# Side-chain preferences of a nanobody against a trigger factor domain

The starting design was a 126-residue nanobody modelled against the FKBP-type PPIase domain of trigger factor from Mycoplasmopsis synoviae. Nothing was measured in the laboratory, and all structures and effects on binding were computed.

Target sequence: GDEVLFDFKGYIDGEAFEGGEAEDYSLVLGSAQFIAGFEEQLLGKKAGWKGEIKATFPSTYYVKNYRDKEATFEINLKEVRRVNSL

Starting nanobody: QVQLQESGGGLVQAGGSLRLSCAASERTSSISIVGWFRQGPGKEREFAAAIYRYDGSTYYADSVKGRFTISRDNDKNTVYLQMNSLKPDDTAVYYCAARPSPRSGGVDDERTYSYWGQGTQVTVSS

The predicted pose of the binder on its target:
């Protein structure tokens, strides 16, 4: 999957939450490293994209207060290194 | 970018105690869970303990339960690992690690941690 460098800031019920933001975060898309639905919404985006995505914390999430909560993430996609089939 | 710095390692006799500290940078809003991992001579790095900073929930590897206690001081952006009844098998480099909230996966899986300290050596002599 593509490797991306991005900023994110998450909100639950309109409020920023602890651990919900980062700058210059590097992630390989499709690696299942983030909560379900998150990585898929960055697929196909180009460097410079800014927008919002929504993802829901699983019912098994270790932070009880976040379980089953939908978070909205503001994204600043800075870099994309695509994995190309030649 | 989150930066982590471990301290408190050293040489201690078997049966003794040490307290490790992990200080985080001022950007603590990027940290949900802080964990301690350790790598002994010739061994793979392994999970020791973790704490969720928000509510203080703790998780321990079976090999350290009852001997190690993880705690937090959110005002100082610092997590502590109190290590009691130390054994020679506890000899290792101890690493502090952290991850943000949308990072998924088990707290005992080192691959789920995004930020890592440099490590601090703990040596337990007979």
């Amino acid at each position: 999957g593509d490797e991306v460098l991005f900023d994110f800031k998450g909100y639950i019920d309109g409020e920023a939450f602890e651990g919900g933001e980062a700058e210059d975060y590097s992630l390989v898309l499709g690696s299942a490293q983030f909560i379900a639905g998150f990585e898929e919404q960055l697929l196909g985006k180009k460097a410079g994209w800014k927008g919002e995505i929504k993802a829901t914390f699983p019912s098994t999430y270790y932070v009880k207060n976040y379980r089953d909560k939908e978070a909205t993430f503001e994204i600043n996609l800075k870099e994309v290194r695509r994995v190309n089939s030649l | 970018q989150v930066q982590l710095q471990e301290s408190g390692g050293g040489l201690v006799q078997a049966g003794g105690s040490l307290r490790l500290s992990c200080a985080a940078s001022e950007r603590t809003s990027s940290i949900s869970i802080v964990g301690w991992f350790r790598q002994g001579p010739g061994k793979e790095r392994e999970f020791a303990a973790a704490i969720y900073r928000y509510d203080g929930s703790t998780y321990y590897a079976d090999s350290v339960k009852g001997r190690f206690t993880i705690s937090r001081d959110n005002d100082k952006n610092t997590v502590y690992l109190q290590m009691n009844s130390l054994k020679p098998d506890d000899t290792a480099v101890y690493y502090c690690a952290a991850r943000p909230s949308p990072r998924s996966g088990g707290v005992d899986d080192e691959r789920t941690y995004s930020y890592w300290g440099q490590g601090t050596q703990v040596t337990v002599s007979s």

Residues are numbered sequentially along each chain, without an antibody numbering scheme. The binder's CDR3 lay across a largely aromatic surface, with P102 against target F8, F34 and F73, while the backbones of binder S101, P102 and S104 hydrogen-bonded to those of target G19, I35 and Q33, respectively. CDR1 met the target loop from G19 to E21, and CDR2 reached target E18, Y62 and V63. Each step was built on, and compared with, the best design so far, termed the reference.

## 1. Y52N/R103T

Y52N/R103T was worth a look, because it did not move predicted binding. Binder T103 gave up the arginine's contacts with target Y25, Q33 and F34, and binder N52 only grazed target V63. New contacts, including a hydrogen bond from the T103 backbone to target Y61, may have compensated. The starting design remained the reference.

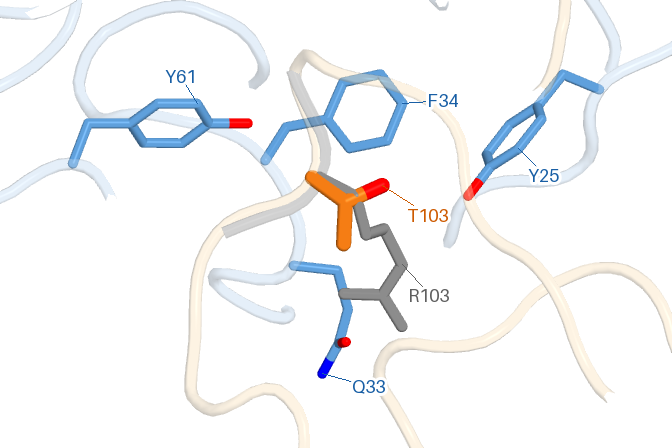
R103T beside target Y25, Q33, F34 and Y61, with the old side chain in gray, the new one in orange and target residues in blue. Each close-up shows one of several predicted models, with close polar atoms joined by dashes; a bond that most other predictions lack is treated as absent in the text.

## 2. R99I/S101L

The R99I/S101L variant was predicted to be far better able to bind the target, and became the reference. Binder L101 lost the serine's hydrogen bonds to target E18 and Y61, but kept the backbone bond to G19 and nestled among F17, Y61, Y62 and Y66. Binder I99 packed against target Y62, which the arginine had scarcely reached, and binder P102 gained contact with target I35, F38 and F57. Nonpolar side chains probably suited these aromatic surroundings better, although neither mutation was tested alone.

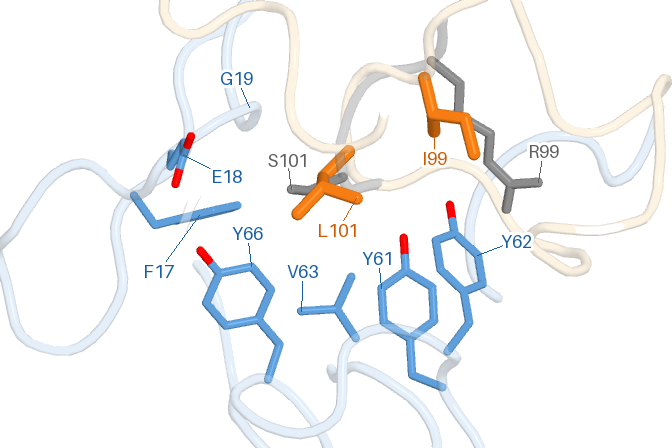
R99I/S101L among target F17, G19, Y61, Y62 and Y66.

## 3. P100G

After P100G, the binder was expected to hold the target far more loosely than the reference did. Binder P100 had rested on target Y25, and the variant could not be placed reliably. Glycine removes that side chain and frees the backbone, which may have unsettled the neighbouring L101 and P102.

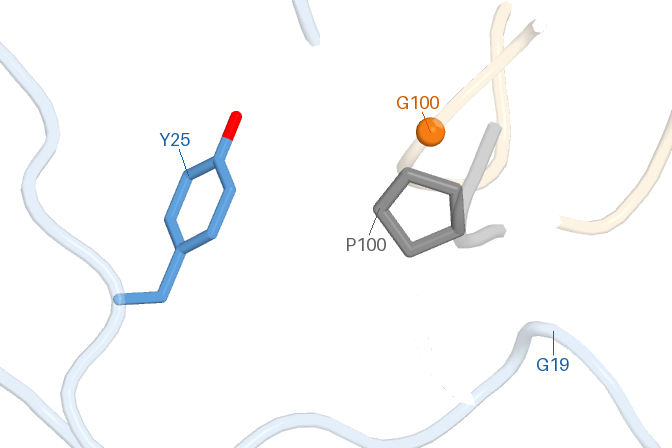
P100G near target G19 and Y25.

## 4. L101S/R103K

Placed in the reference, L101S/R103K seemed strongly unfavorable to predicted binding. No dependable complex emerged. Serine presumably could not reproduce the leucine's packing among the target's aromatic rings, while lysine may not have matched the arginine's hydrogen bonds to target Y25 and Q33. The two effects could not be separated.

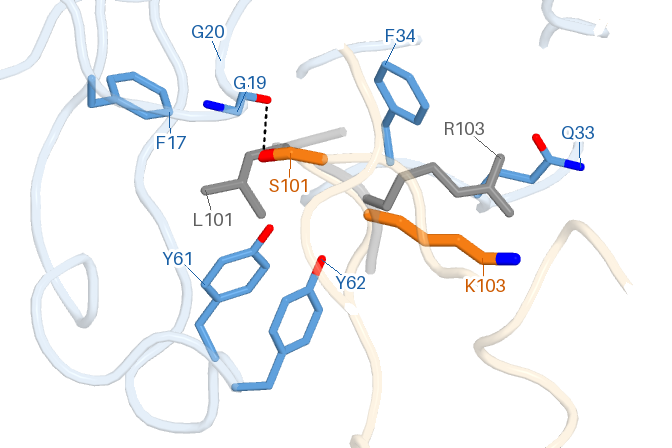
L101S/R103K with target F17, Q33, F34, Y61 and Y62.

## 5. I99V/L101F

I99V/L101F merited attention, because it greatly impaired modelled binding. The variant's position on the target was uncertain. Valine shortened the side chain that had met target Y62, and phenylalanine may have been too bulky for the leucine's space between target F17, Y61 and Y66.

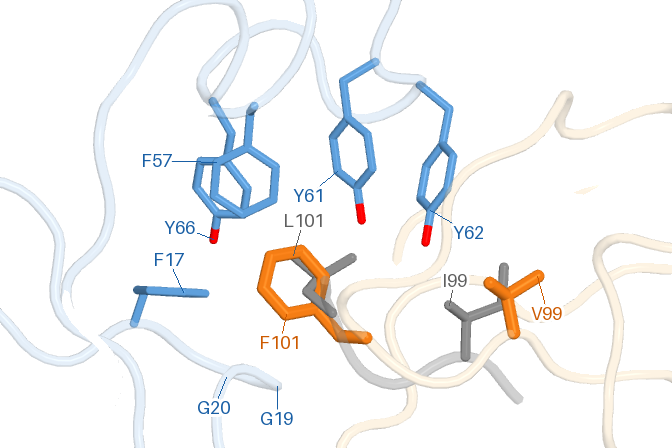
I99V/L101F among target F17, F57, Y61, Y62 and Y66.

## 6. S32A

S32A was predicted to leave the binder better able to bind, and was carried forward. In CDR1, binder S32 had only brushed target E18 and G19, whereas alanine packed against G19. Glycine leaves the target backbone exposed, and a small methyl group may have settled there more readily than a hydroxyl needing a hydrogen-bond partner.

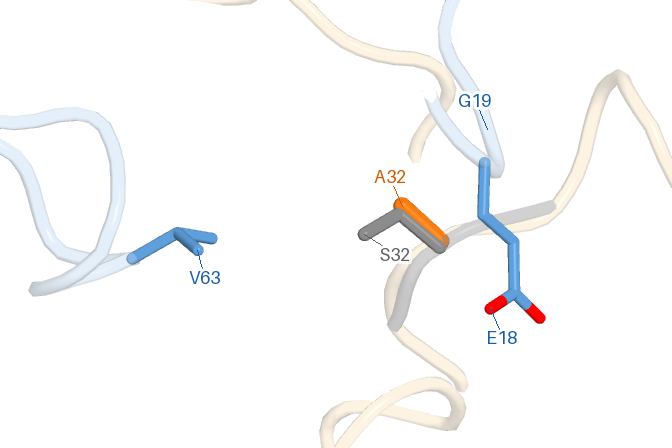
S32A beside target E18, G19 and V63.

## 7. A32V/R103L

With A32V/R103L, the computed hold on the target was much looser than that of the reference, and no reliable arrangement was found. Leucine could not make the side-chain hydrogen bonds of binder R103 to target Y25 and Q33, and the branched valine may have crowded target G19. Either mutation could have been responsible.

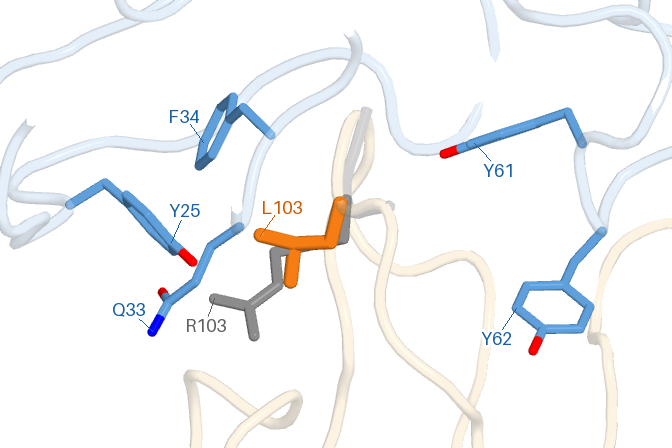
R103L near target Y25, Q33, F34, Y61 and Y62.

## 8. L101F/V107Y

In the reference background, L101F/V107Y appeared highly unfavorable to predicted binding. Both mutations enlarged binder side chains that had lain against target Y62. Crowding was therefore plausible, but the modelled complex was too uncertain to confirm it.

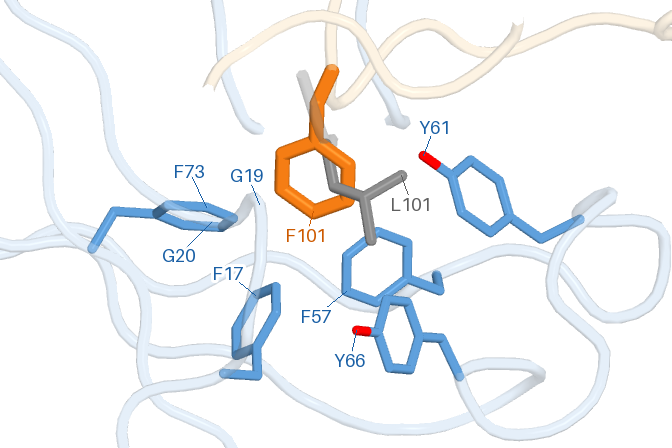
L101F among target F17, F57, Y61, Y66 and F73.

## 9. R103Y/G105H

R103Y/G105H was of interest, because it sharply weakened predicted binding. Binder Y103 lay against target Y61, losing the arginine's contacts with Y25, Q33 and F34, while binder H105 hydrogen-bonded to the backbone of target A32. CDR2 gained contacts, but binder S29 and S30 lost hydrogen bonds to target G19 and E21, and binder I99 no longer packed against target Y62. The larger rings may have shifted the binder into a poorer overall fit.

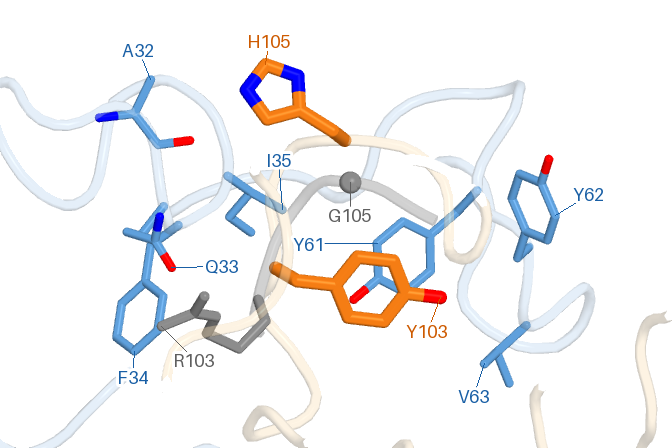
R103Y/G105H with target A32, Q33, F34, Y61 and Y62.

## 10. S30N/S104F

The S30N/S104F variant was expected to be far less able to bind, and its placement was unresolved. Both binder serines had hydrogen-bonded to the target backbone, S30 at E21 and S104 at A32 and Q33. Such close approaches probably favored small polar side chains, and phenylalanine in particular added bulk while removing a hydroxyl.

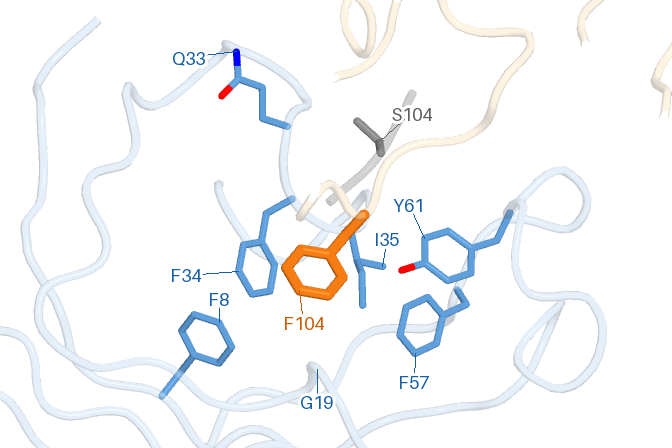
S104F near target F8, Q33, F34 and I35.

## 11. G105D/G106A

After G105D/G106A, the binder was predicted to grip the target far more loosely than the reference did. Both CDR3 glycines had only skimmed target Y62, and the variant gave no trustworthy complex, so contacts did not explain the loss. The loop may have needed backbone angles that glycine adopts most easily.

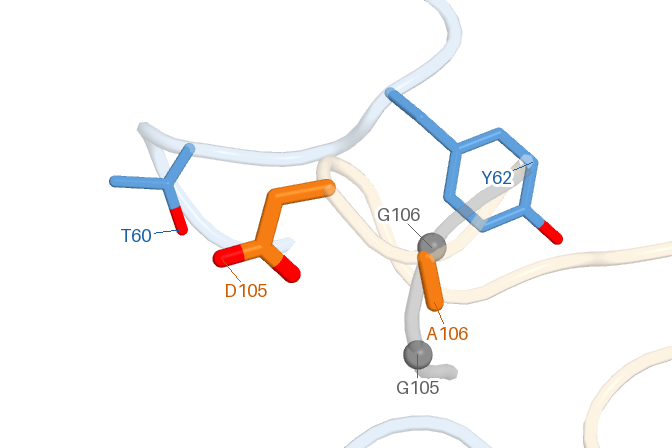
G105D/G106A laid onto the earlier design's pose, beside target T60 and Y62.

## 12. S114L/Y115F

Introduced into the reference, S114L/Y115F seemed very unfavorable to computed binding. Binder L114 still lay against target Y25 but lacked the serine's hydrogen bond to it. Binder F115 retained no steady contact, where tyrosine had lightly touched target A22 and Y25. Each mutation removed a hydroxyl, suggesting that this edge of the interface preferred polar groups.

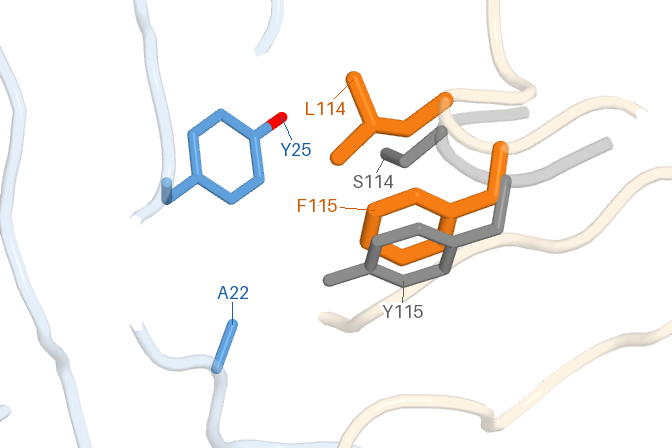
S114L/Y115F beside target A22 and Y25.

## 13. S29R

S29R deserved a look, because it left predicted binding about the same. In CDR1, binder R29 kept the backbone hydrogen bond to target G19 and replaced the serine's hydrogen bond to E21 with a salt bridge. It also approached the positively charged target K9, which may have cancelled any gain. The mutation was not retained.

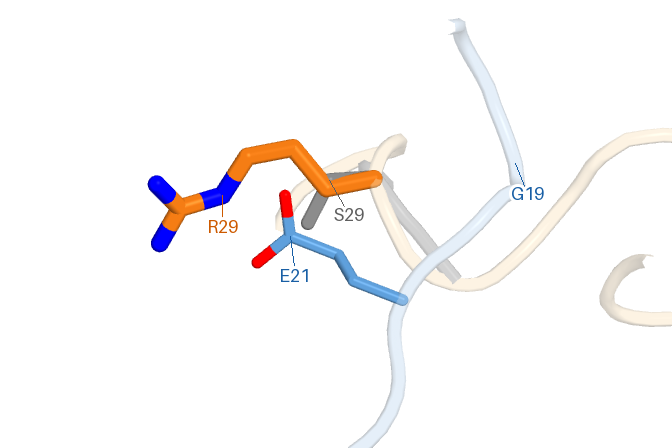
S29R with target G19 and E21.

## 14. I31V/L101F

I31V/L101F was predicted to leave the binder much less able to bind, and the variant could not be positioned with confidence. Binder I31 had hardly touched target G19, whereas L101 had been closely surrounded. L101F was shared with steps 5 and 8, making it the likelier cause, though it was never isolated.

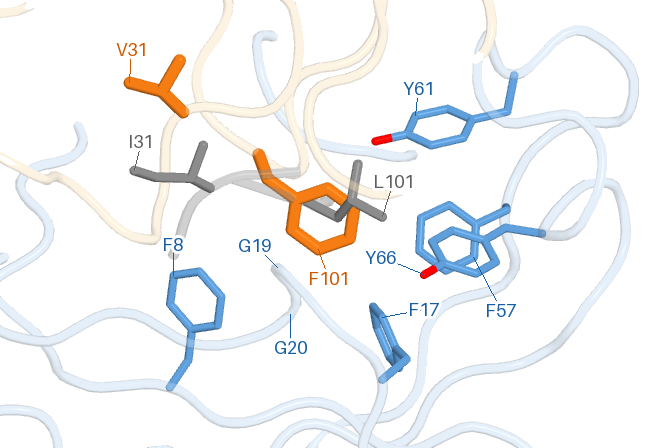
I31V/L101F near target F17, G19, F57, Y61 and Y66.

## 15. Y115M

Following Y115M, the modelled binder held the target more loosely than the reference did. Methionine lost the tyrosine's marginal contact with target A22 and Y25. Hydrogen bonds from binder S114 to target Y25 and from binder S30 to target E21 also disappeared, so the tyrosine may have helped to position other residues.

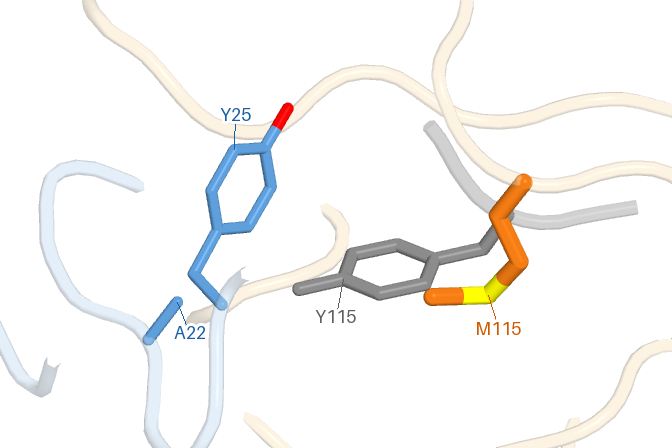
Y115M beside target A22 and Y25.

## 16. Y54S/P100T

Placed in the reference, Y54S/P100T seemed favorable to predicted binding, and both mutations were kept. Binder T100 packed against target F8, whereas proline had by then only grazed G19, E21 and Y25. In CDR2, binder S54 exchanged the tyrosine's packing against target E18 for a backbone hydrogen bond to it. These gains apparently outweighed the lost contacts of binder A32 with target G19 and binder Y59 with target Y62, but neither mutation could be credited alone.

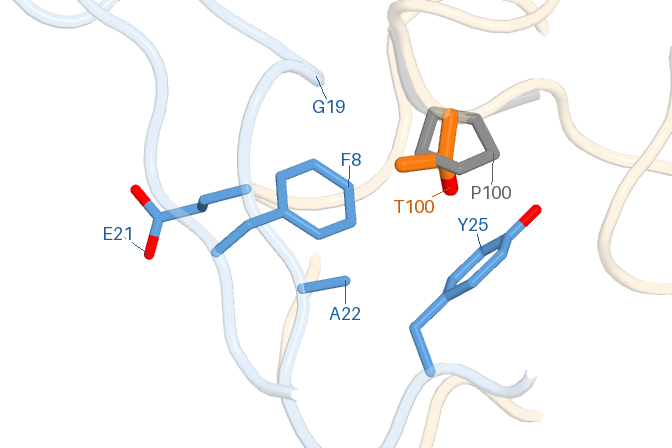
P100T among target F8, G19, E21, A22 and Y25.

## The resulting design and what the target favored

The best design carried S32A/Y54S/R99I/P100T/S101L and was predicted to bind far better than the starting nanobody, with a confidently modelled interface.

Final nanobody: QVQLQESGGGLVQAGGSLRLSCAASERTSSIAIVGWFRQGPGKEREFAAAIYRSDGSTYYADSVKGRFTISRDNDKNTVYLQMNSLKPDDTAVYYCAAITLPRSGGVDDERTYSYWGQGTQVTVSS

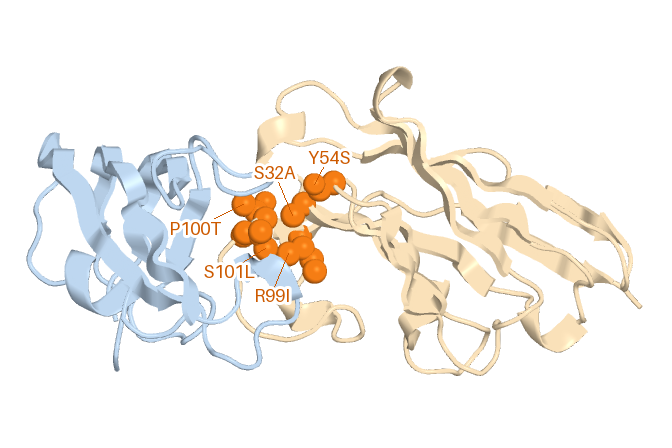
The whole final complex, with the target in pale blue, the binder in pale orange and side chains that differ from the start as orange spheres.

The predictions favored an interface carried by CDR3, with aliphatic side chains against the target's aromatic rings. Binder I99 met target Y62, L101 sat among target F17, Y61, Y62 and Y66, and P102, which was never varied, occupied the hydrophobic site around target F34 and F73. Backbone hydrogen bonds to target G19, Q33 and I35 framed this packing. Binder position 100 accommodated proline or threonine, position 32 favored alanine over serine, and position 54 accepted serine. Around this core, the predictions favored keeping the hydrogen-bonding binder residues S30, R103, S104 and S114, together with Y115, although threonine at 103 was tolerated alongside Y52N in the starting design.

The predictions argued against glycine at binder position 100 and methionine at 115, and showed no benefit from arginine at 29. On the less direct evidence of paired mutations, they also disfavored phenylalanine at 101, larger side chains from 104 to 107, and removal of the hydroxyls at 114 and 115.